**Computed Optimization of a Nanobody Against a Putative Metallopeptidase Domain**

The surface of the target covered by the binder is a shallow patch where several helices meet two loops, rich in arginine and broken up by histidine, tryptophan and small residues. The target is the YgjP-like metallopeptidase domain-containing protein from Stella, and the binder is a nanobody of 119 residues. Structures and binding effects alike were calculated here; none was measured.

Target sequence: MRSLHFDGMELAVRLKVHPRACRIVLRVDPQDASIDLVVPRGVRLAEAVAFARSKGEWIRRRIEALPPKVPFVDGNVIPVLGCDRRIRHRGLRCAEARGAVWTEEPGELHVVGEDAHLPRRIADWLKLQAREDFARRARLFAETTGQEVRRVVVRDTRSRWGSCAVDGTLSFSWRLVHAPAFVIDYVVAHEVAHLTEMNHGRHFWAVVDRLVPDSGRPRAWLRVKGGSLLRFG

Starting nanobody: EVQLQESGGGLVQAGGSLRLSCAASGRTFDLDSMGWFRQAPGKEREFVAEIVLIDGRAYYADSVKGRFTISRDNAKNTVYLQMNSLKPEDTAVYYCAAFEFLPPNPRYWGQGTQVTVSS

Here is the predicted structure of the unmutated complex.
Amino acid sequence: MRSLHFDGMELAVRLKVHPRACRIVLRVDPQDASIDLVVPRGVRLAEAVAFARSKGEWIRRRIEALPPKVPFVDGNVIPVLGCDRRIRHRGLRCAEARGAVWTEEPGELHVVGEDAHLPRRIADWLKLQAREDFARRARLFAETTGQEVRRVVVRDTRSRWGSCAVDGTLSFSWRLVHAPAFVIDYVVAHEVAHLTEMNHGRHFWAVVDRLVPDSGRPRAWLRVKGGSLLRFG
Amino acid sequence: EVQLQESGGGLVQAGGSLRLSCAASGRTFDLDSMGWFRQAPGKEREFVAEIVLIDGRAYYADSVKGRFTISRDNAKNTVYLQMNSLKPEDTAVYYCAAFEFLPPNPRYWGQGTQVTVSS
Repeated sequence: MRSLHFDGMELAVRLKVHPRACRIVLRVDPQDASIDLVVPRGVRLAEAVAFARSKGEWIRRRIEALPPKVPFVDGNVIPVLGCDRRIRHRGLRCAEARGAVWTEEPGELHVVGEDAHLPRRIADWLKLQAREDFARRARLFAETTGQEVRRVVVRDTRSRWGSCAVDGTLSFSWRLVHAPAFVIDYVVAHEVAHLTEMNHGRHFWAVVDRLVPDSGRPRAWLRVKGGSLLRFG
Repeated sequence: EVQLQESGGGLVQAGGSLRLSCAASGRTFDLDSMGWFRQAPGKEREFVAEIVLIDGRAYYADSVKGRFTISRDNAKNTVYLQMNSLKPEDTAVYYCAAFEFLPPNPRYWGQGTQVTVSS
């Protein structure tokens, strides 16, 4: 990780050497706005830095186009499995606490601990909720297709919402927990369909169509609003 | 890296037709789909149409179903939007977009082409 200064901005840059790359490539991370600078073998550091600086205006536009951040702090509202919840910091301890993070009524999410720890504690709790919810959905869908889900895991990926391994392990971004239920259903159904068909051909989409009634609606939602899901934290 | 070039916008009378084109160049092998979005002044960007590149399955916004058709020419890495029975409310800047498999956002955007429908 390096820091570059451009036009009043301090940019965190990850330099990656890729032996098969043919040109220098810039990417803006959609979660934290850091820059991936992928370079071919043999490219000098000075060349890579000069290229990144020459693209400063492009970088600025990409960063400015990112959805607003929604930090996990007291008073902020975050969507959790289709329900908006206001974060309530209950101090370092609370007699009514049922763990570090808990819910009681719709609309609130309670957390205890030091201010600096709240984002991690809330994220850890959300990961548990996501894993349980996504596994439940996946197993219901798999019953429909006559398939068995080996395992459901959650990860903090930045480039895809889900994947299916050859062994039947389904992986999801935990941040999908912030999406509406019909979107969660679609992404989970999509990965369950891979248990029957690894390629995105006609047979794969026929399976998806059996599992969810209208894949166009959640696809449209993800195309417009999916980037905002990466901005919670 | 993928670059998108739109063409075909312009001025047309209500009831008329236009055909938009979007040519993709660069590393197009990883693309899952391409599509069109539009944005009228003072409004949020809205989805118009999407086509899955491997099998040609198409999706449309309700406001354009039956009037617009998206199609592809994989040999030219180009998608088309045939817009028929145009209405004044179709007036907007139309953006081509390209997506890798299940990304959080469109990976690549074009610069946009203006479509104006006069009554």

Residues are numbered sequentially along each chain, so nanobody numbers may differ from antibody schemes. On the target, the patch includes the helical residues His190, Trp205, Asp209, Arg219 and Arg223 and the loop residues Ser159, Arg160, Trp161 and His200. The starting nanobody had no reliably predicted placement on it.

Round 1. Variant Tyr59Trp/Glu100Arg had a predicted target affinity far higher than that of the starting design, and it became the incumbent. Position 59 lies in CDR2 and position 100 in CDR3. Neither original residue had a dependable modelled contact. Trp59 was placed against target residues Trp205, Gly216 and Arg219, with a hydrogen bond to Ser215, whereas Arg100 found no steady partner. The broad aromatic surface of tryptophan probably suited this patch, but the two changes were not separated.

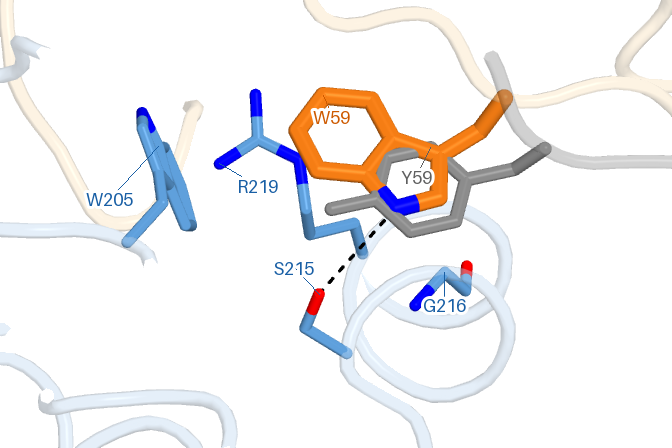
Close-up of Tyr59Trp with target residues Trp205, Ser215, Gly216 and Arg219; the old side chain is gray, the new one orange and the target blue. These views use one predicted model apiece and draw its polar contacts as dashes; the text goes by what most predictions agree on, which may be fewer bonds.

Round 2. In the Phe101Leu/Pro103Lys variant, recognition of the target was predicted to be much poorer, and the incumbent stood. Both positions are in CDR3. In the incumbent, Phe101 lay against target Arg160, while Pro103 touched Tyr186, Val187 and His190. With leucine and lysine in their places, neither contact could be modelled reliably. Lysine brought positive charge to an arginine-rich surface, which may have counted against it, although the share of each change is unknown.

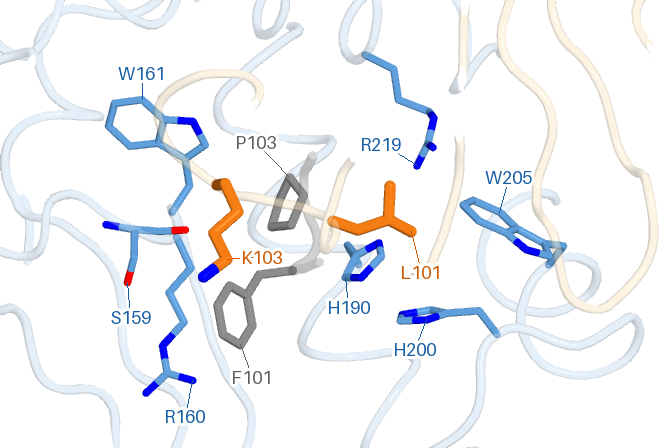
Close-up of Phe101Leu/Pro103Lys, with the variant laid onto the pose of the earlier design, near target residues Arg160, His190, Trp205 and Arg219.

Round 3. Affinity of the binder for the target following Trp59Ile/Asn105Trp, with the incumbent as reference, was predicted to decrease greatly, so neither change was kept. Trp59, in CDR2, had covered target residues Trp205, Gly216 and Arg219 and bonded to Ser215. Asn105, in CDR3, had made only marginal contact with Ser159 and Trp161. No trustworthy contact remained at either position. Isoleucine offers less surface than tryptophan and cannot hydrogen bond through its side chain, a likely but unisolated cause.

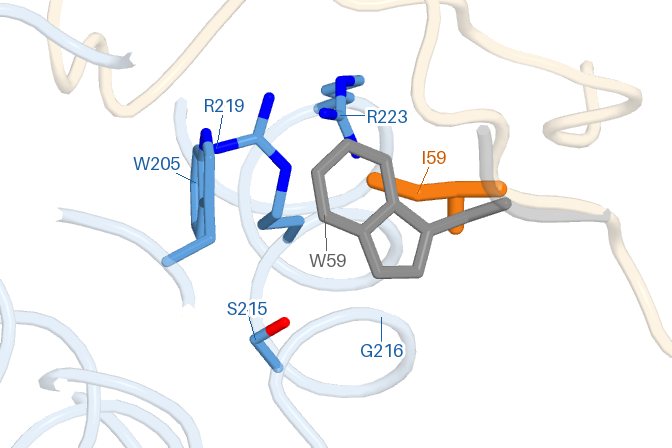
Close-up of Trp59Ile, with the variant laid onto the pose of the earlier design, near target residues Trp205, Ser215, Gly216, Arg219 and Arg223.

Round 4. Variant Arg27His/Pro104Thr had a predicted target affinity similar to that of the incumbent, which was retained. In CDR1, Arg27 had sat near the like-charged target Arg20; His27 made only slight contact there. In CDR3, Pro104 had rested on target Arg223, whereas the Thr104 side chain hydrogen bonded to the backbone of Ser159. Elsewhere, Pro103 gained a backbone pairing with Trp161, but Trp59 lost its bond to Ser215 and its contact with Gly216. These gains and losses may have offset one another.

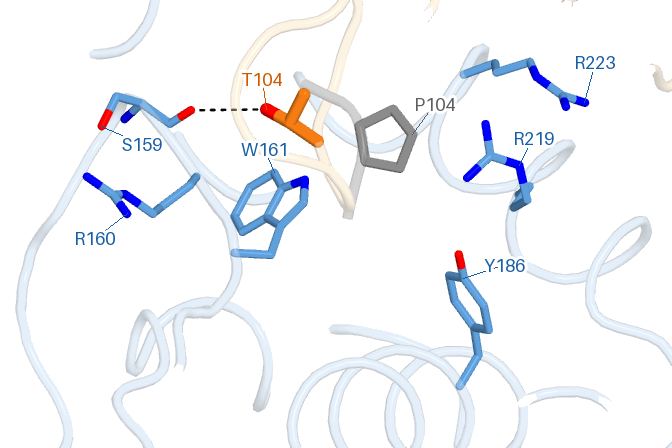
Close-up of Pro104Thr with target residues Ser159, Arg160, Trp161, Tyr186, Arg219 and Arg223.

Round 5. In the Pro104Phe/Arg107Ile variant, recognition of the target was predicted to be poorer, and the incumbent remained in place. Both positions belong to CDR3. Phe104 exchanged the proline's contact with target Arg223 for a wider one with Arg158, Ser159, Arg160, Trp161 and Leu230. Arg107 had been close to the like-charged target Arg27; Ile107 instead lay against Arg223. Trp59 also gained contact with Ser215. On paper these contacts look favorable, so they do not explain the result.

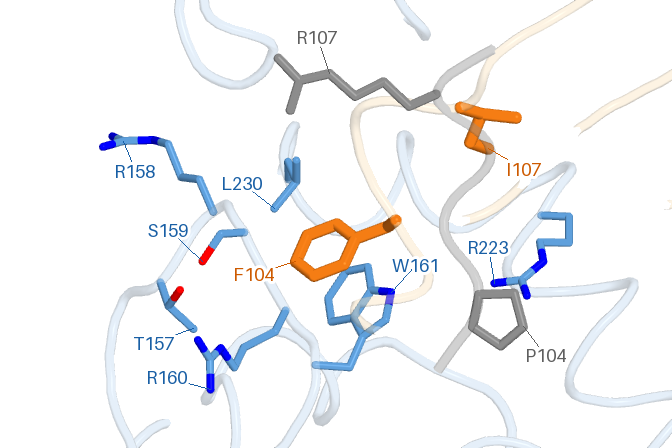
Close-up of Pro104Phe/Arg107Ile, with the old binder laid onto the new pose, near target residues Arg158, Ser159, Arg160, Trp161, Arg223 and Leu230.

Round 6. Affinity of the binder for the target following Phe101Glu/Pro103His, with the incumbent as reference, was predicted to increase, and both CDR3 changes were carried forward. Phe101 had touched target Arg160. Glu101 instead formed a salt bridge with Arg219, a hydrogen bond with His190, and contacts with His200 and Trp205. Pro103 had covered Tyr186, Val187 and His190; His103 moved to Ser159 and Arg160, with a backbone hydrogen bond to Arg223. The binder shifted, and Leu102 gained Val187 and Glu191. Negative charge facing arginine is a plausible reason, though the pair was tested only together.

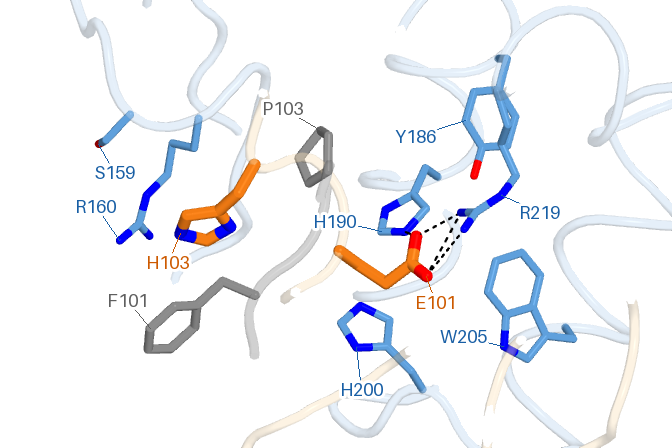
Close-up of Phe101Glu/Pro103His, with the old binder laid onto the new pose, near target residues Ser159, Arg160, His190, His200, Trp205 and Arg219.

Round 7. Variant Glu50Asp/Glu101Ile had a predicted target affinity far lower than that of the incumbent, and it was dropped. Glu50, in CDR2, had formed salt bridges with target Arg219 and Arg223, and Glu101, in CDR3, had joined Arg219, His190, His200 and Trp205. Neither new residue had a reliable modelled contact. Aspartate keeps the charge on a shorter side chain, while isoleucine removes it; weaker pairing with the arginines is the likely cause, but the blame cannot be divided.

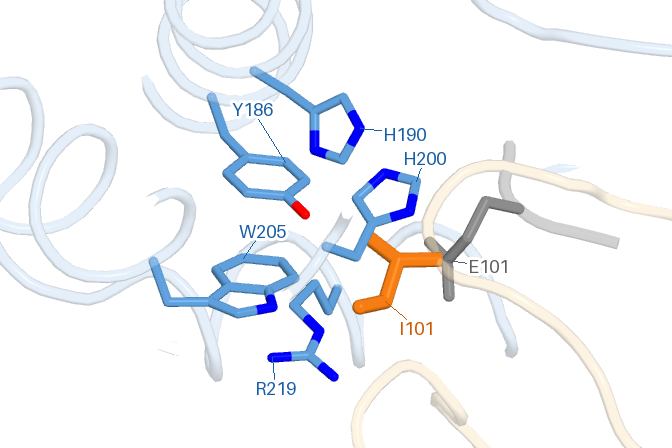
Close-up of Glu101Ile with target residues Tyr186, His190, His200, Trp205 and Arg219.

Round 8. In the Asp32Tyr/Arg57Tyr variant, recognition of the target was predicted to be much poorer, leaving the incumbent unchanged. Asp32, in CDR1, had hydrogen bonded to target His200; Tyr32 lay against His200 and Trp205 and bonded to the latter. Arg57, in CDR2, had formed a salt bridge with Asp209 while covering Trp205; Tyr57 kept the Trp205 contact but had only a hydrogen bond to Asp209. The pose shifted, and Val52 lost Trp205. Loss of the charge pair at position 57 may have contributed.

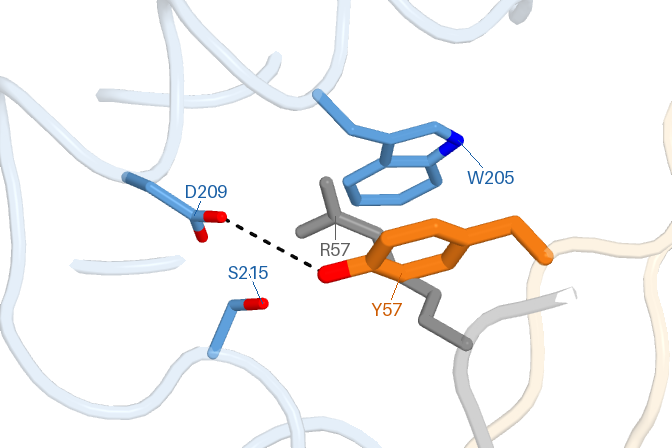
Close-up of Arg57Tyr with target residues Trp205, Asp209 and Ser215.

Round 9. Affinity of the binder for the target following Asp32Pro, with the incumbent as reference, was predicted to decrease, and aspartate was kept. This CDR1 change was made alone, so the result belongs to it. Asp32 had touched and hydrogen bonded to target His200; Pro32 had no steady contact. The proline side chain is nonpolar and cannot replace that bond, which probably accounts for at least part of the loss.

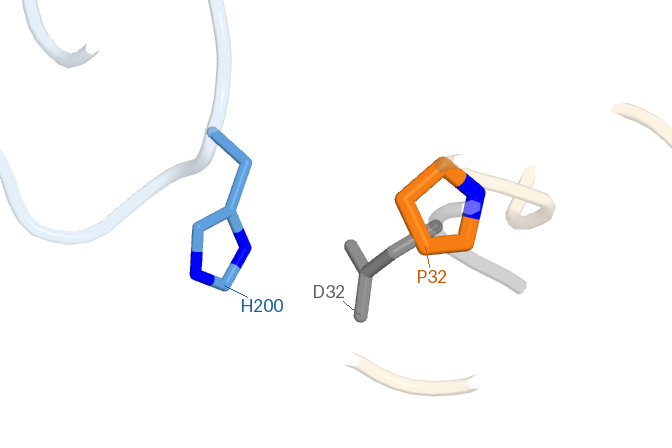
Close-up of Asp32Pro with target residue His200.

Round 10. Variant Ile54Tyr/Glu101Gln had a predicted target affinity far lower than that of the incumbent, which stayed as it was. In CDR2, Ile54 had rested on target Gly201, with its backbone hydrogen bonded to Arg202. In CDR3, Glu101 had paired with Arg219 and bonded to His190. Both sets of contacts lost their reliable placement. Glutamine is close to glutamate in size but uncharged, so the missing charge may have mattered; the bulkier Tyr54 could equally have contributed.

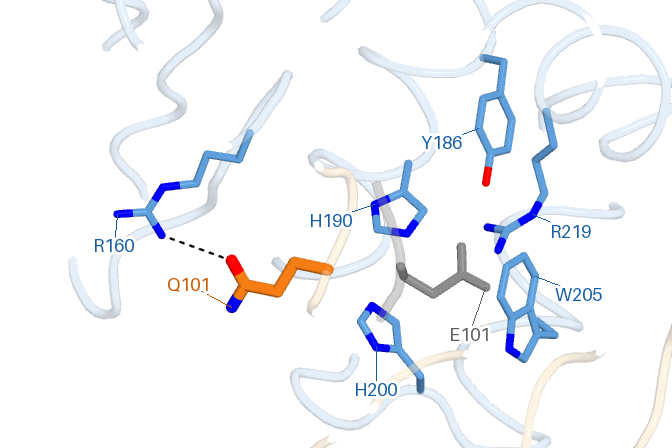
Close-up of Glu101Gln with target residues Arg160, Tyr186, His190, His200, Trp205 and Arg219.

Round 11. In the Asp32Ile variant, recognition of the target was predicted to be poorer, and the change was not adopted. Again CDR1 position 32 was altered alone. Ile32 still touched target His200 but lost the hydrogen bond. Glu44 gained a salt bridge with Lys225 and Trp59 a bond to Ser215, while Leu102 lost Glu191 and His103 lost Arg160. Contact with His200 was evidently not enough by itself, and the lost polar interaction is the simplest explanation.

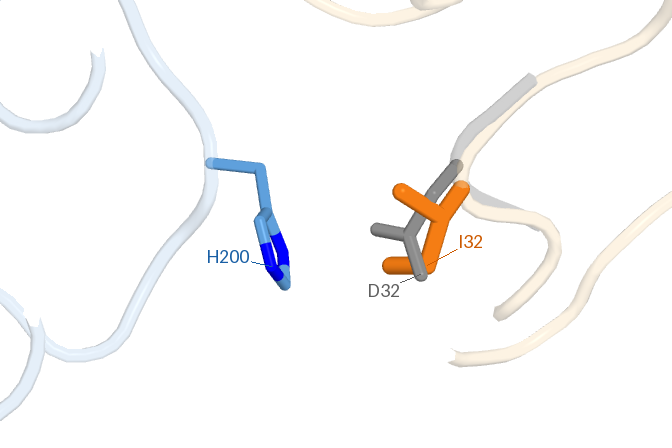
Close-up of Asp32Ile with target residue His200.

Round 12. Affinity of the binder for the target following Pro104Ile, with the incumbent as reference, was predicted to increase, and isoleucine was carried forward. This was a single CDR3 change. Pro104 had covered target residues Ser159, Arg160 and Trp161; Ile104 kept these, added Arg158 and Leu230, and gained a backbone pairing with Ser159. His103 lost its contact with Ser159. A larger nonpolar side chain probably helped, but size alone is not a sufficient rule, since Phe104 reached the same five residues in a less favorable variant.

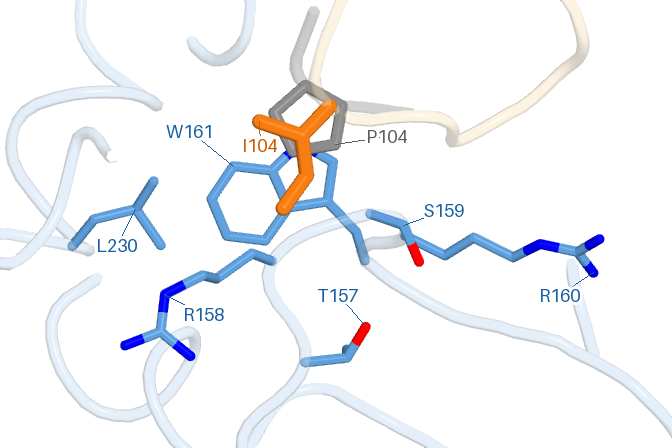
Close-up of Pro104Ile with target residues Thr157, Arg158, Ser159, Arg160, Trp161 and Leu230.

Round 13. Variant Phe99Leu/His103Tyr had a predicted target affinity lower than that of the incumbent, so these CDR3 changes were set aside. Leu99 still lay against target Arg223, as Phe99 had. Tyr103 still touched Arg160 but lost the hydrogen bond that His103 had made. In CDR2, Ile54 lost its backbone bond to Arg202 and Arg57 its bond to Ser215. These lost polar contacts may explain the decline, but which change caused them is unresolved.

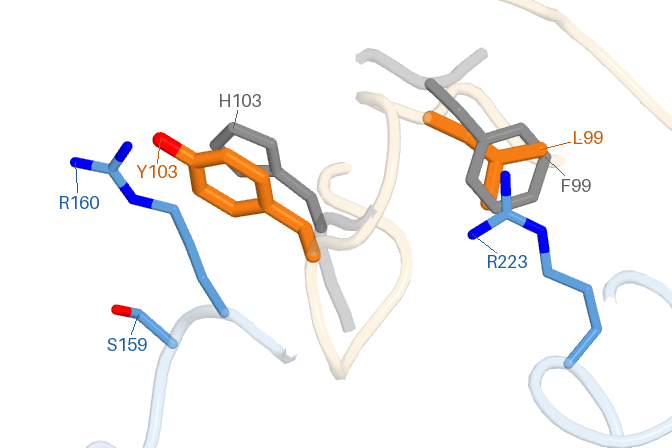
Close-up of Phe99Leu/His103Tyr with target residues Ser159, Arg160 and Arg223.

Round 14. In the Leu102Met/His103Tyr variant, recognition of the target was predicted to be intact, about level with the incumbent, which was retained. Both positions are in CDR3. Met102 kept the backbone pairing with target Trp161 and the contacts with Val187 and His190, exchanging Glu191 for Tyr186. Tyr103 kept both its contact and its hydrogen bond with Arg160. The pose shifted and Asp32 lost His200, while Glu44 gained a salt bridge with Lys225. Similar size and polarity at the changed positions probably preserved most of the interface.

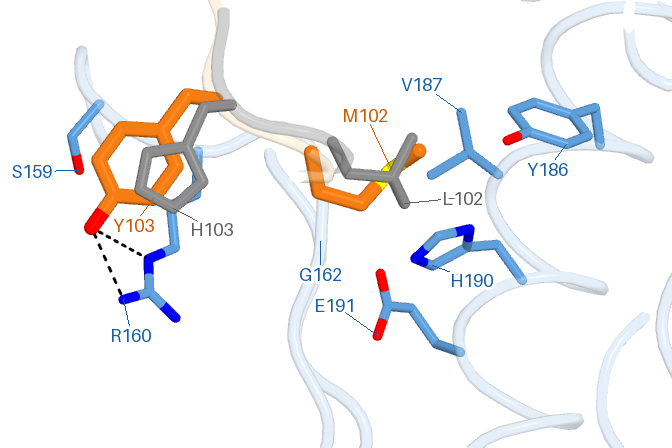
Close-up of Leu102Met/His103Tyr with target residues Ser159, Arg160, Tyr186, Val187, His190 and Glu191.

The best design overall was therefore the one carrying Tyr59Trp, Glu100Arg, Phe101Glu, Pro103His and Pro104Ile. Its predicted affinity was far higher than that of the starting nanobody, and its modelled interface was confident.

Final nanobody: EVQLQESGGGLVQAGGSLRLSCAASGRTFDLDSMGWFRQAPGKEREFVAEIVLIDGRAWYADSVKGRFTISRDNAKNTVYLQMNSLKPEDTAVYYCAAFRELHINPRYWGQGTQVTVSS

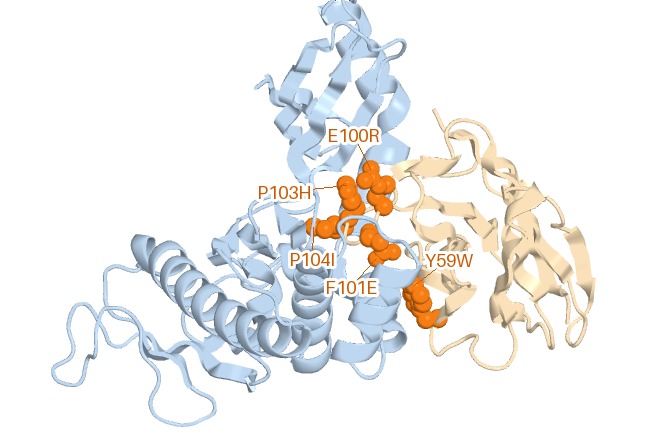
The whole final complex, with the target in pale blue, the binder in pale orange and the side chains that differ from the start as orange spheres.

What the predictions favor for this target is charge placed opposite charge, framed by nonpolar contacts. Glutamates at binder positions 50 and 101 face target Arg219, with Glu50 also reaching Arg223; shortening the first or neutralizing the second appeared only in much poorer variants, always with a second change. Arg57 answers target Asp209, and tyrosine there fared badly, again in company. At position 32, the predictions favor aspartate near His200: proline and isoleucine each lowered predicted affinity on their own, although one variant that lost this contact held level.

Position 59 appears to want a broad aromatic side chain, since tryptophan came with the first large gain and isoleucine with a large loss, both in pairs. Position 104 favors isoleucine, the one gain traced to a single change; threonine matched proline, and phenylalanine did worse alongside Arg107Ile. Position 102 suits a medium-sized nonpolar residue, leucine or methionine. Position 103 accepts histidine and perhaps tyrosine, both able to hydrogen bond to Arg160, while lysine is best avoided beside so many arginines. Phe99 is worth keeping, though the evidence against leucine is shared with another change. Above all, more contacts did not always mean better predicted binding.